# Designing an antibody Fv against a HicB family antitoxin

The target was a type II toxin-antitoxin system HicB family antitoxin from Aliikangiella, possibly a single domain of it.

Target sequence: MLIYKGFIGQIDYDSETHRLVGEVVNSVDLLEFDGNSAEEIKLNFQRCVDEYLDFQKEMIGVSPTPFVGNFTICLSTDKQDKVIKAAQSQGESVSHWLNRRVDSYLSRYFSKKIA

Starting Fv, numbered sequentially along each chain: VH: EVQLQESGPSLVKPSQTLSLTCSVTGDLGFSNYHSWIRKFPGNKLEYMGYISYGGRTKYHPSLKSRISITRDTSKNQYYLQLNSVTTEDTATYYCARFLLVYWGQGTSVTVSS VL: DIVLTQSPATLSVTPGDSVSLSCRASQSVGEGLHWYQQKSHESPRLLIKYAMYLISGIPSRFSGSGSGTDFTLSINSVETEDFGMYFCQQSYKRPLTFGGGTKLEIK

Predicted complex (target, then binder):
Amino acid sequence: MLIYKGFIGQIDYDSETHRLVGEVVNSVDLLEFDGNSAEEIKLNFQRCVDEYLDFQKEMIGVSPTPFVGNFTICLSTDKQDKVIKAAQSQGESVSHWLNRRVDSYLSRYFSKKIA
Amino acid sequence: EVQLQESGPSLVKPSQTLSLTCSVTGDLGFSNYHSWIRKFPGNKLEYMGYISYGGRTKYHPSLKSRISITRDTSKNQYYLQLNSVTTEDTATYYCARFLLVYWGQGTSVTVSS
Amino acid sequence: DIVLTQSPATLSVTPGDSVSLSCRASQSVGEGLHWYQQKSHESPRLLIKYAMYLISGIPSRFSGSGSGTDFTLSINSVETEDFGMYFCQQSYKRPLTFGGGTKLEIK
């Protein structure tokens, strides 16, 4: 399992082609990558994510953020209003806005614990 | 400035195989899928399937038994093969790339005896 | 499969009118709903991605709203070049599906 900029890449082995194959499991869009070695598939995953983010920013002015499934959270009315206004000010959905903030925190958190 | 162009026969007989080519110019980058979409008479659109950069394919379940999407990366060409066609396969066929942002002009295919 | 139901099937208007086109999903698609325009003898053109994000180069008279199951494409002051078909498309769940379309035609 690979992690890059909040995106999660799940890797499998394709015995028919003898390649490592991968899929991003927490993106809104279908993103796949592959490689012939652990090093190559890691680089290709990062390249796939970078190109996806750059392309979307070019097309719509924002980069999509990743997500993993759906779950319900309870926020106070005041926090809900602030989140809605913040997302609108950046031209994003509430879901997209929130996912980006959580991803930023988790990236720092796991960078300290893993690296 | 990605450009896509579909080509192939405009008339195919029932029970034959429909073979189409999508030629791509302008962006030969690493990322993204090459998709085939068709539009039936009456303006109904169907996403047929895709081939990924690594050659993995995913097909609409209703077509899975008769569809094949392949490629030649050295020519930057992508191919659609649809076996055992019927008159219900009469449609305009499109190729598209970059999450359905870039579309070809489409090629009209009639299945008729 | 997620079914997208567009309404009305046909919308007849005079240039200068403002219109709204509806797309309803059979189950929640979050914000994974996109809008395309297709004019006669042309390929589909992406107008709006992720329910509300206007594609670069698309006129600002187009806008989108909604989330979950109910989505709207709005055209403020329709121009003659806007007549044609409009399709919604969801990318939330495989297989990717399109709505049946709304034809925008001159009254």

All structures and outcomes here were computed, and none was tested experimentally.

## The heavy and light chain loops

The first candidate, VH N32S, made predicted binding no different from that of the starting design. Neither asparagine nor serine at this CDR-H1 position held a steady contact with the target, so the substitution seemingly had little to disturb.

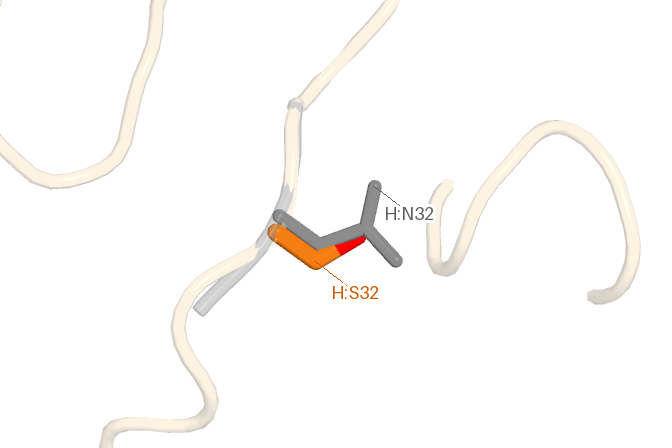
VH N32S, with the old side chain gray and the new one orange; target residues are blue in close-ups, but none is near enough here. Dashes in these pictures mark polar contacts in a single prediction; the discussion ignores those that don't recur across predictions.

By the model's reckoning, VH L99F was as good a binder as the starting design. In CDR-H3, leucine had rested against the target's Asp29 and Tyr52. Phenylalanine also reached Leu31 and Phe55, chemically suitable partners, yet the broader contact brought no advantage.

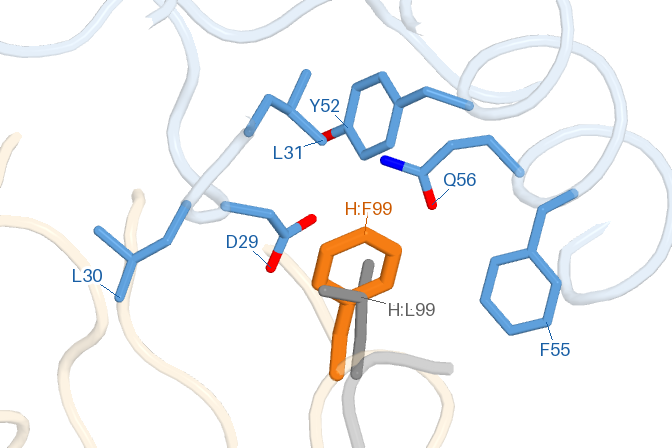
VH L99F among target Asp29, Leu31, Tyr52 and Phe55.

According to the prediction, VL Y53T bound no differently from the starting design. The CDR-L2 tyrosine had covered the target's Ile60 and Val62, whereas threonine only grazed Ile60. A large ring was apparently dispensable here.

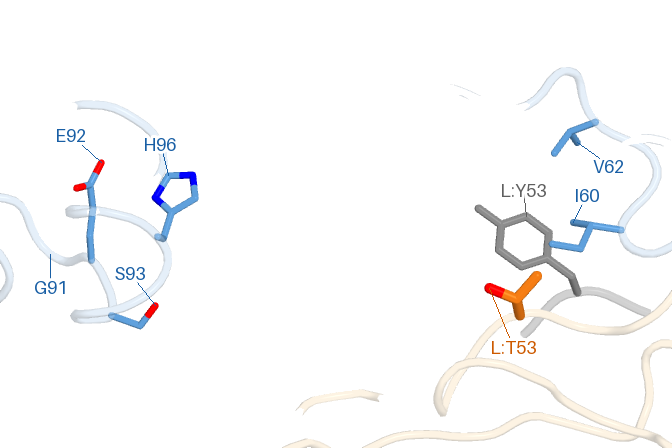
VL Y53T beside target Ile60 and Val62.

VH F30W left predicted binding unchanged. Both aromatic side chains lay against Arg47, Cys48 and Glu51 on the target's helix, so the larger ring found no new partner.

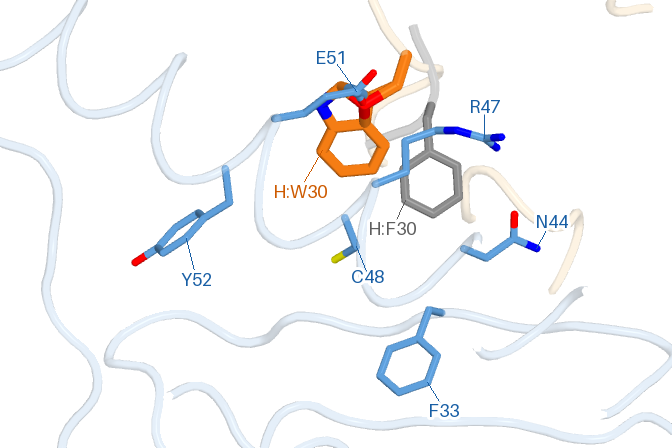
VH F30W with target Arg47, Cys48 and Glu51.

The model rated VH R56K with VL Y53E/S56E a weaker binder than the starting design. VH Arg56 had touched the target's Val21 and hydrogen-bonded to the Gly22 backbone. VL Tyr53 had covered Ile60 and Val62, and VL Ser56 had shared a backbone hydrogen bond with Met59. This candidate could not be placed reliably, so its contacts were unknown. Glutamates beside a hydrophobic patch may have been costly, but no substitution could be blamed individually.

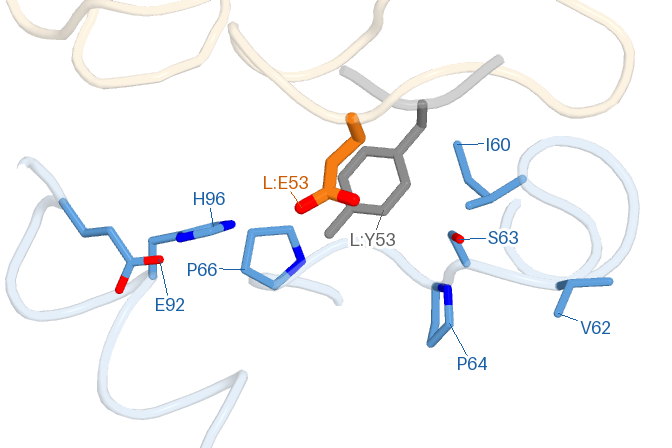
VL Y53E, one of the substitutions in this candidate, near target Ile60, Val62 and Pro64.

VH G54Y was predicted to bind no differently from the starting design. Glycine in CDR-H2 had hardly reached the target's Asp34, while tyrosine lay against both Phe33 and Asp34. Filling this space did not help.

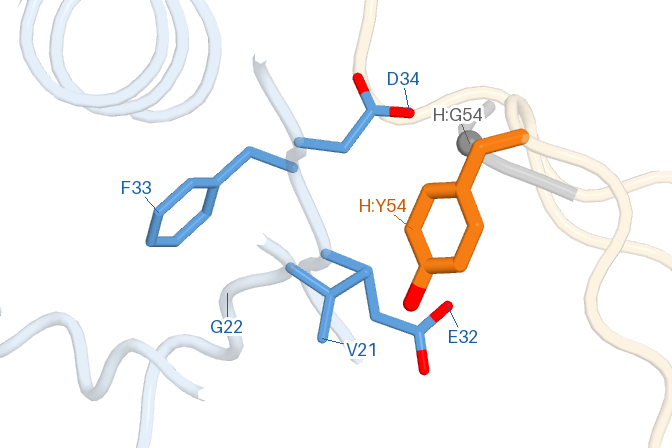
VH G54Y next to target Phe33 and Asp34.

VL R94Q made no difference to computed binding. The CDR-L3 arginine had formed a salt bridge with the target's Glu23 and leaned on Leu30; glutamine merely brushed Leu30. The charge pair may have been worth little, as is common where water competes for both partners.

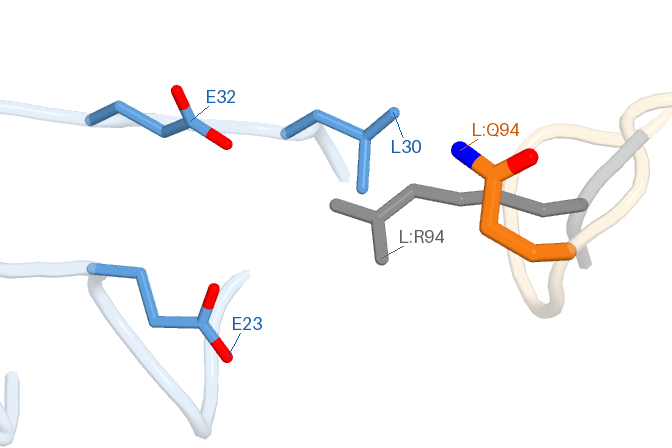
VL R94Q near target Glu23, Leu30 and Glu32.

In the model, VH L99R was as good a binder as the starting design. Arginine kept leucine's contact with the target's Asp29, lost Tyr52 and added a hydrogen bond to the Leu30 backbone. The polar gain may have offset the lost packing.

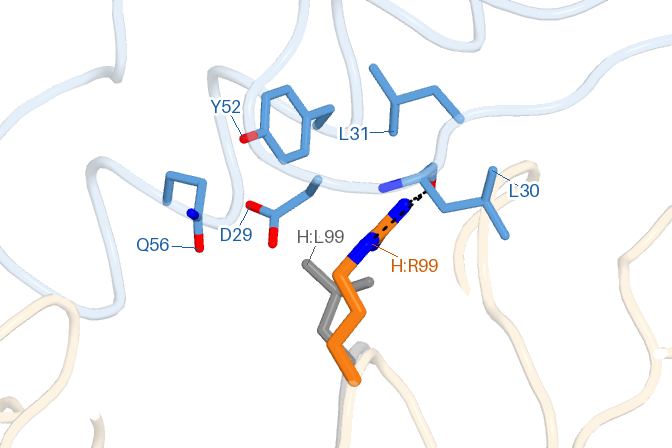
VH L99R with target Asp29, Leu30 and Tyr52.

According to the prediction, VH Y33A/G54R with VL Y53F also bound no differently. VH Ala33 gave up tyrosine's hydrogen bond to the target's Leu30 backbone and most of its packing on Leu30 and Glu32. Meanwhile VH Arg54 reached Val21 and Glu32, VL Phe53 added Pro64 to its contacts with Ile60 and Val62, and VH Leu99 met Phe55. Gains and losses may have cancelled. The starting design remained the best design so far.

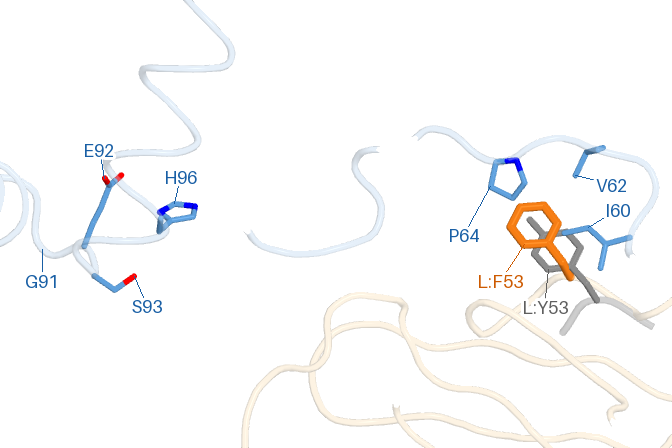
VL Y53F, one of the substitutions in this candidate, by target Ile60, Val62 and Pro64.

## CDR-H2 and CDR-L3

VH S52L made predicted binding much stronger and was carried forward. Serine had hydrogen-bonded to the target's Glu32; leucine instead lay along the strand formed by Glu32, Phe33 and Asp34. The neighbouring backbone also engaged: VH Gly54 formed hydrogen bonds with the target's Arg19 and Asp34, and VH Gly55 with Asp34. VH Tyr33 lost its packing on Leu30. Leucine probably seated the whole loop against the strand, which outweighed the loss of serine's bond.

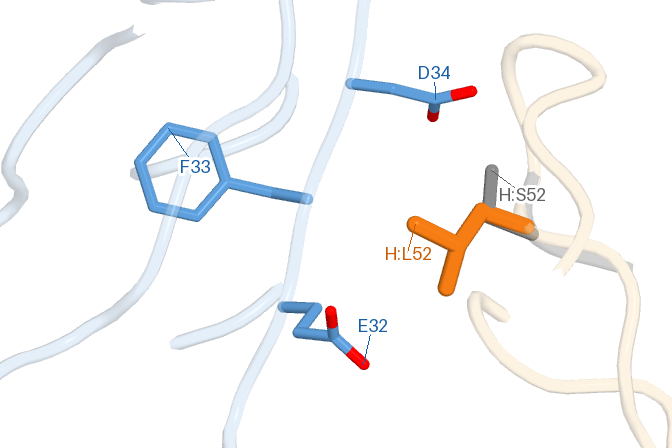
VH S52L against target Glu32, Phe33 and Asp34, with the old binder laid onto the new pose.

By the model's reckoning, VL Y92V was a stronger binder than the best design so far, and it too was kept. Tyrosine had only skimmed the target's Val28, Leu30 and Val68, and valine still skimmed the first two. The new contact appeared next door, between VL Ser91 and the target's Asp29. Removing a poorly used ring may have let CDR-L3 settle closer.

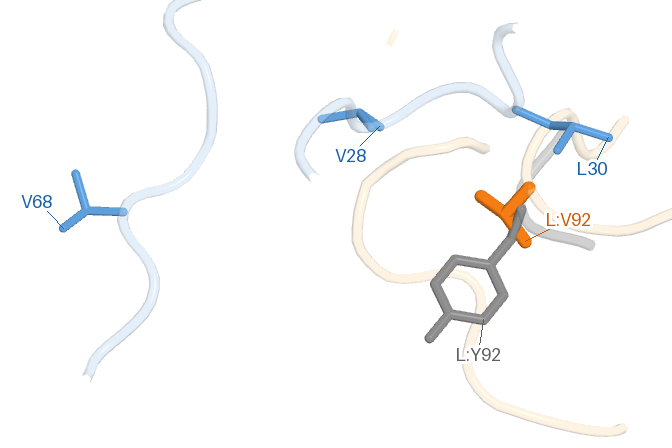
VL Y92V near target Val28, Leu30 and Val68.

VH L52F was predicted to bind worse than the best design so far, so leucine stayed. Both side chains touched the target's Glu32, Phe33 and Asp34, and the contacts did not explain the loss. Since serine had also fared worse than leucine, the site plausibly suited a medium-sized, branched hydrophobe.

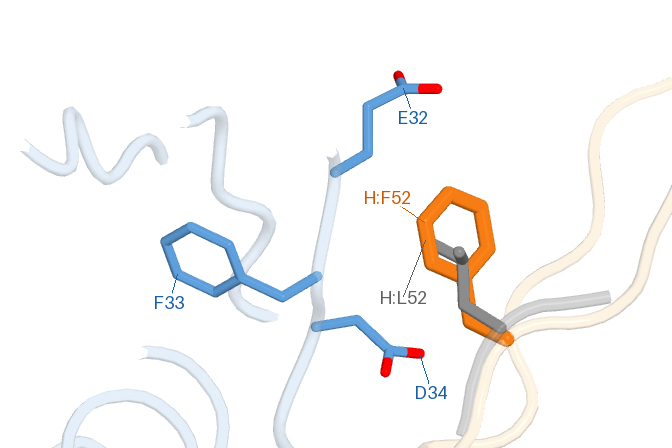
VH L52F against target Glu32, Phe33 and Asp34, with the old binder laid onto the new pose.

VH R56A strengthened predicted binding and was retained. By this stage arginine formed a salt bridge with the target's Asp14 and touched Val21 and Asp34. Alanine lost Asp14 and Val21 but kept the packing and backbone hydrogen bond at Asp34. A long, flexible cation near the target's Arg19 may have cost more than its salt bridge repaid.

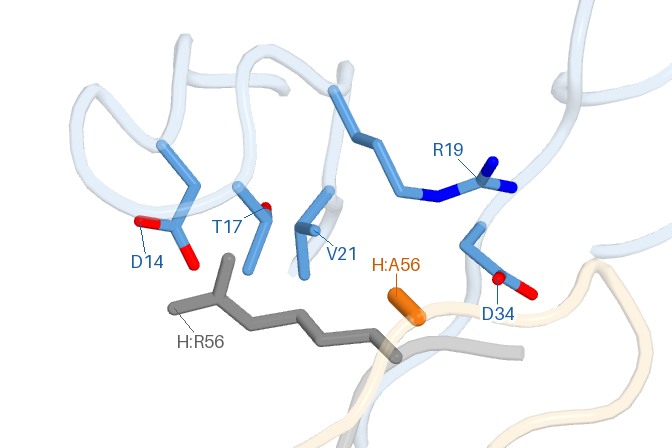
VH R56A with target Asp14, Arg19, Val21 and Asp34.

## Around the target's Val28, helix and strand

In the model, VL G32L was as good a binder as the best design so far and was not adopted. Leucine in CDR-L1 pressed on the target's Val28, which glycine had scarcely touched, and VH Lys58 gained a salt bridge with Glu32. However, VH Tyr53 lost the target's Asn44, VH Leu99 lost Tyr52, and VL Lys49 lost its salt bridge with Asp29. The added bulk seemed to redistribute contacts without net gain.

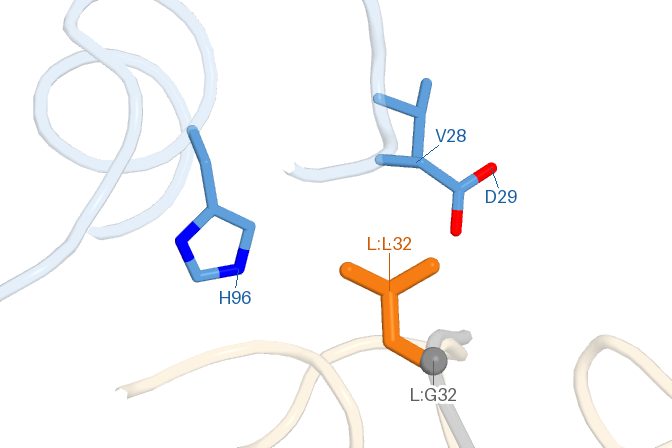
VL G32L near target Val28 and Asp29, with the old binder laid onto the new pose.

According to the prediction, VH L99F with VL E31I/L54I bound better than the best design so far, and all three substitutions were kept. Where VH Leu99 had touched only the target's Tyr52, phenylalanine contacted Leu31, Glu51, Tyr52 and Phe55. VL Ile31 rested on Val28, which glutamate had only grazed, and removed a negative charge near the target's Asp29. VL position 54 stayed in marginal contact with Met59 and Ile60. In the framework, VL Leu46 gained the target's Phe55, while VL Lys49 exchanged its Asp29 salt bridge for packing on Ile60.

Broader hydrophobic contact was a plausible cause, but the credit belonged to the set. VH L99F alone had been neutral in the starting design.

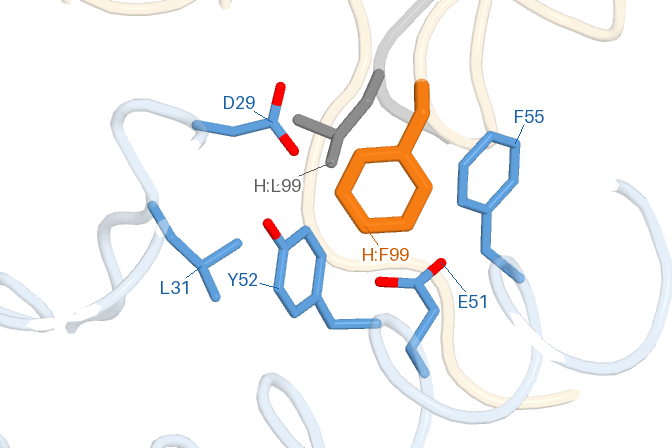
VH L99F, one of the substitutions in this candidate, among target Leu31, Glu51, Tyr52 and Phe55.

VH G55Y left predicted binding unchanged and was not kept. Tyrosine preserved glycine's backbone hydrogen bond to the target's Asp34, while its ring added no contact. Elsewhere, VH Tyr33 gained a hydrogen bond to Glu32 and VL Val92 met Asp29, but VL Lys49 lost Ile60. The backbone appeared to do the work at this position.

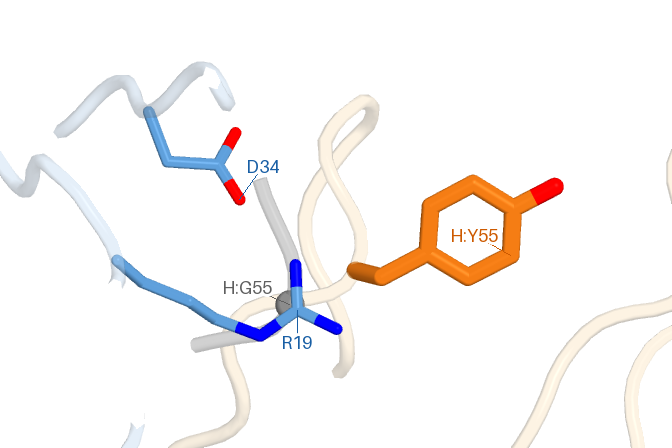
VH G55Y near target Arg19 and Asp34.

## What the target wanted from a binder

The best design overall combined VH S52L/R56A/L99F with VL E31I/L54I/Y92V. It had a confidently modelled interface and was predicted to bind much more strongly than the starting design.

Final sequence: VH: EVQLQESGPSLVKPSQTLSLTCSVTGDLGFSNYHSWIRKFPGNKLEYMGYILYGGATKYHPSLKSRISITRDTSKNQYYLQLNSVTTEDTATYYCARFFLVYWGQGTSVTVSS VL: DIVLTQSPATLSVTPGDSVSLSCRASQSVGIGLHWYQQKSHESPRLLIKYAMYIISGIPSRFSGSGSGTDFTLSINSVETEDFGMYFCQQSVKRPLTFGGGTKLEIK

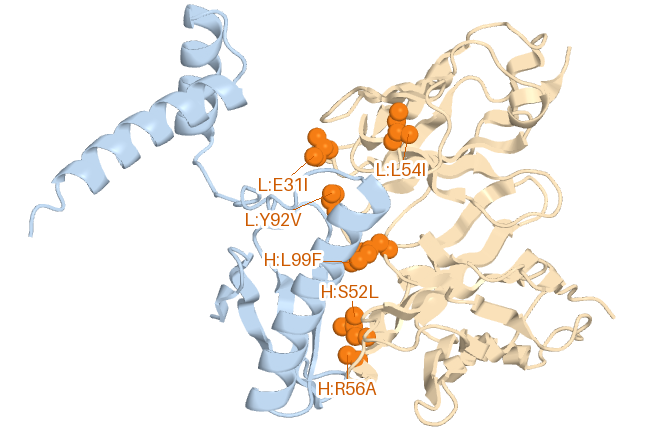
The final complex, with the target pale blue, the binder pale orange and the side chains that differ from the start as orange spheres.

The predictions most clearly favored a close fit between CDR-H2 and the target's strand from Glu32 to Asp34. That meant leucine at VH 52, backbone hydrogen bonds to Asp34 from VH 54 to 56, and a small side chain at VH 56. VH Tyr33 and Tyr50 supplied further hydrogen bonds around Glu32.

On the target's helix, the favored design presented largely hydrophobic side chains: VH Phe30 at Arg47 and Glu51, VH Phe98, Phe99 and Val101 around Phe55, and VL Tyr53 and Ile55 at Ile60 and Met59. Several of these positions tolerated alternatives. At the target's loop from Val28 to Leu30, it used VL Ile31 for packing and VL Tyr50 and Ser91 for hydrogen bonds to Asp29, with a compact valine at VL 92.

The predictions argued against phenylalanine at VH 52 and, less certainly, against glutamates in CDR-L2, which were tried only in combination. They gave no reward for extra bulk alone at VH 30, 54 or 55 or at VL 32, and no reason to protect the salt bridges to the target's Asp14 and Glu23. They favored side chains that appeared to let the binder's loops sit closely against the target.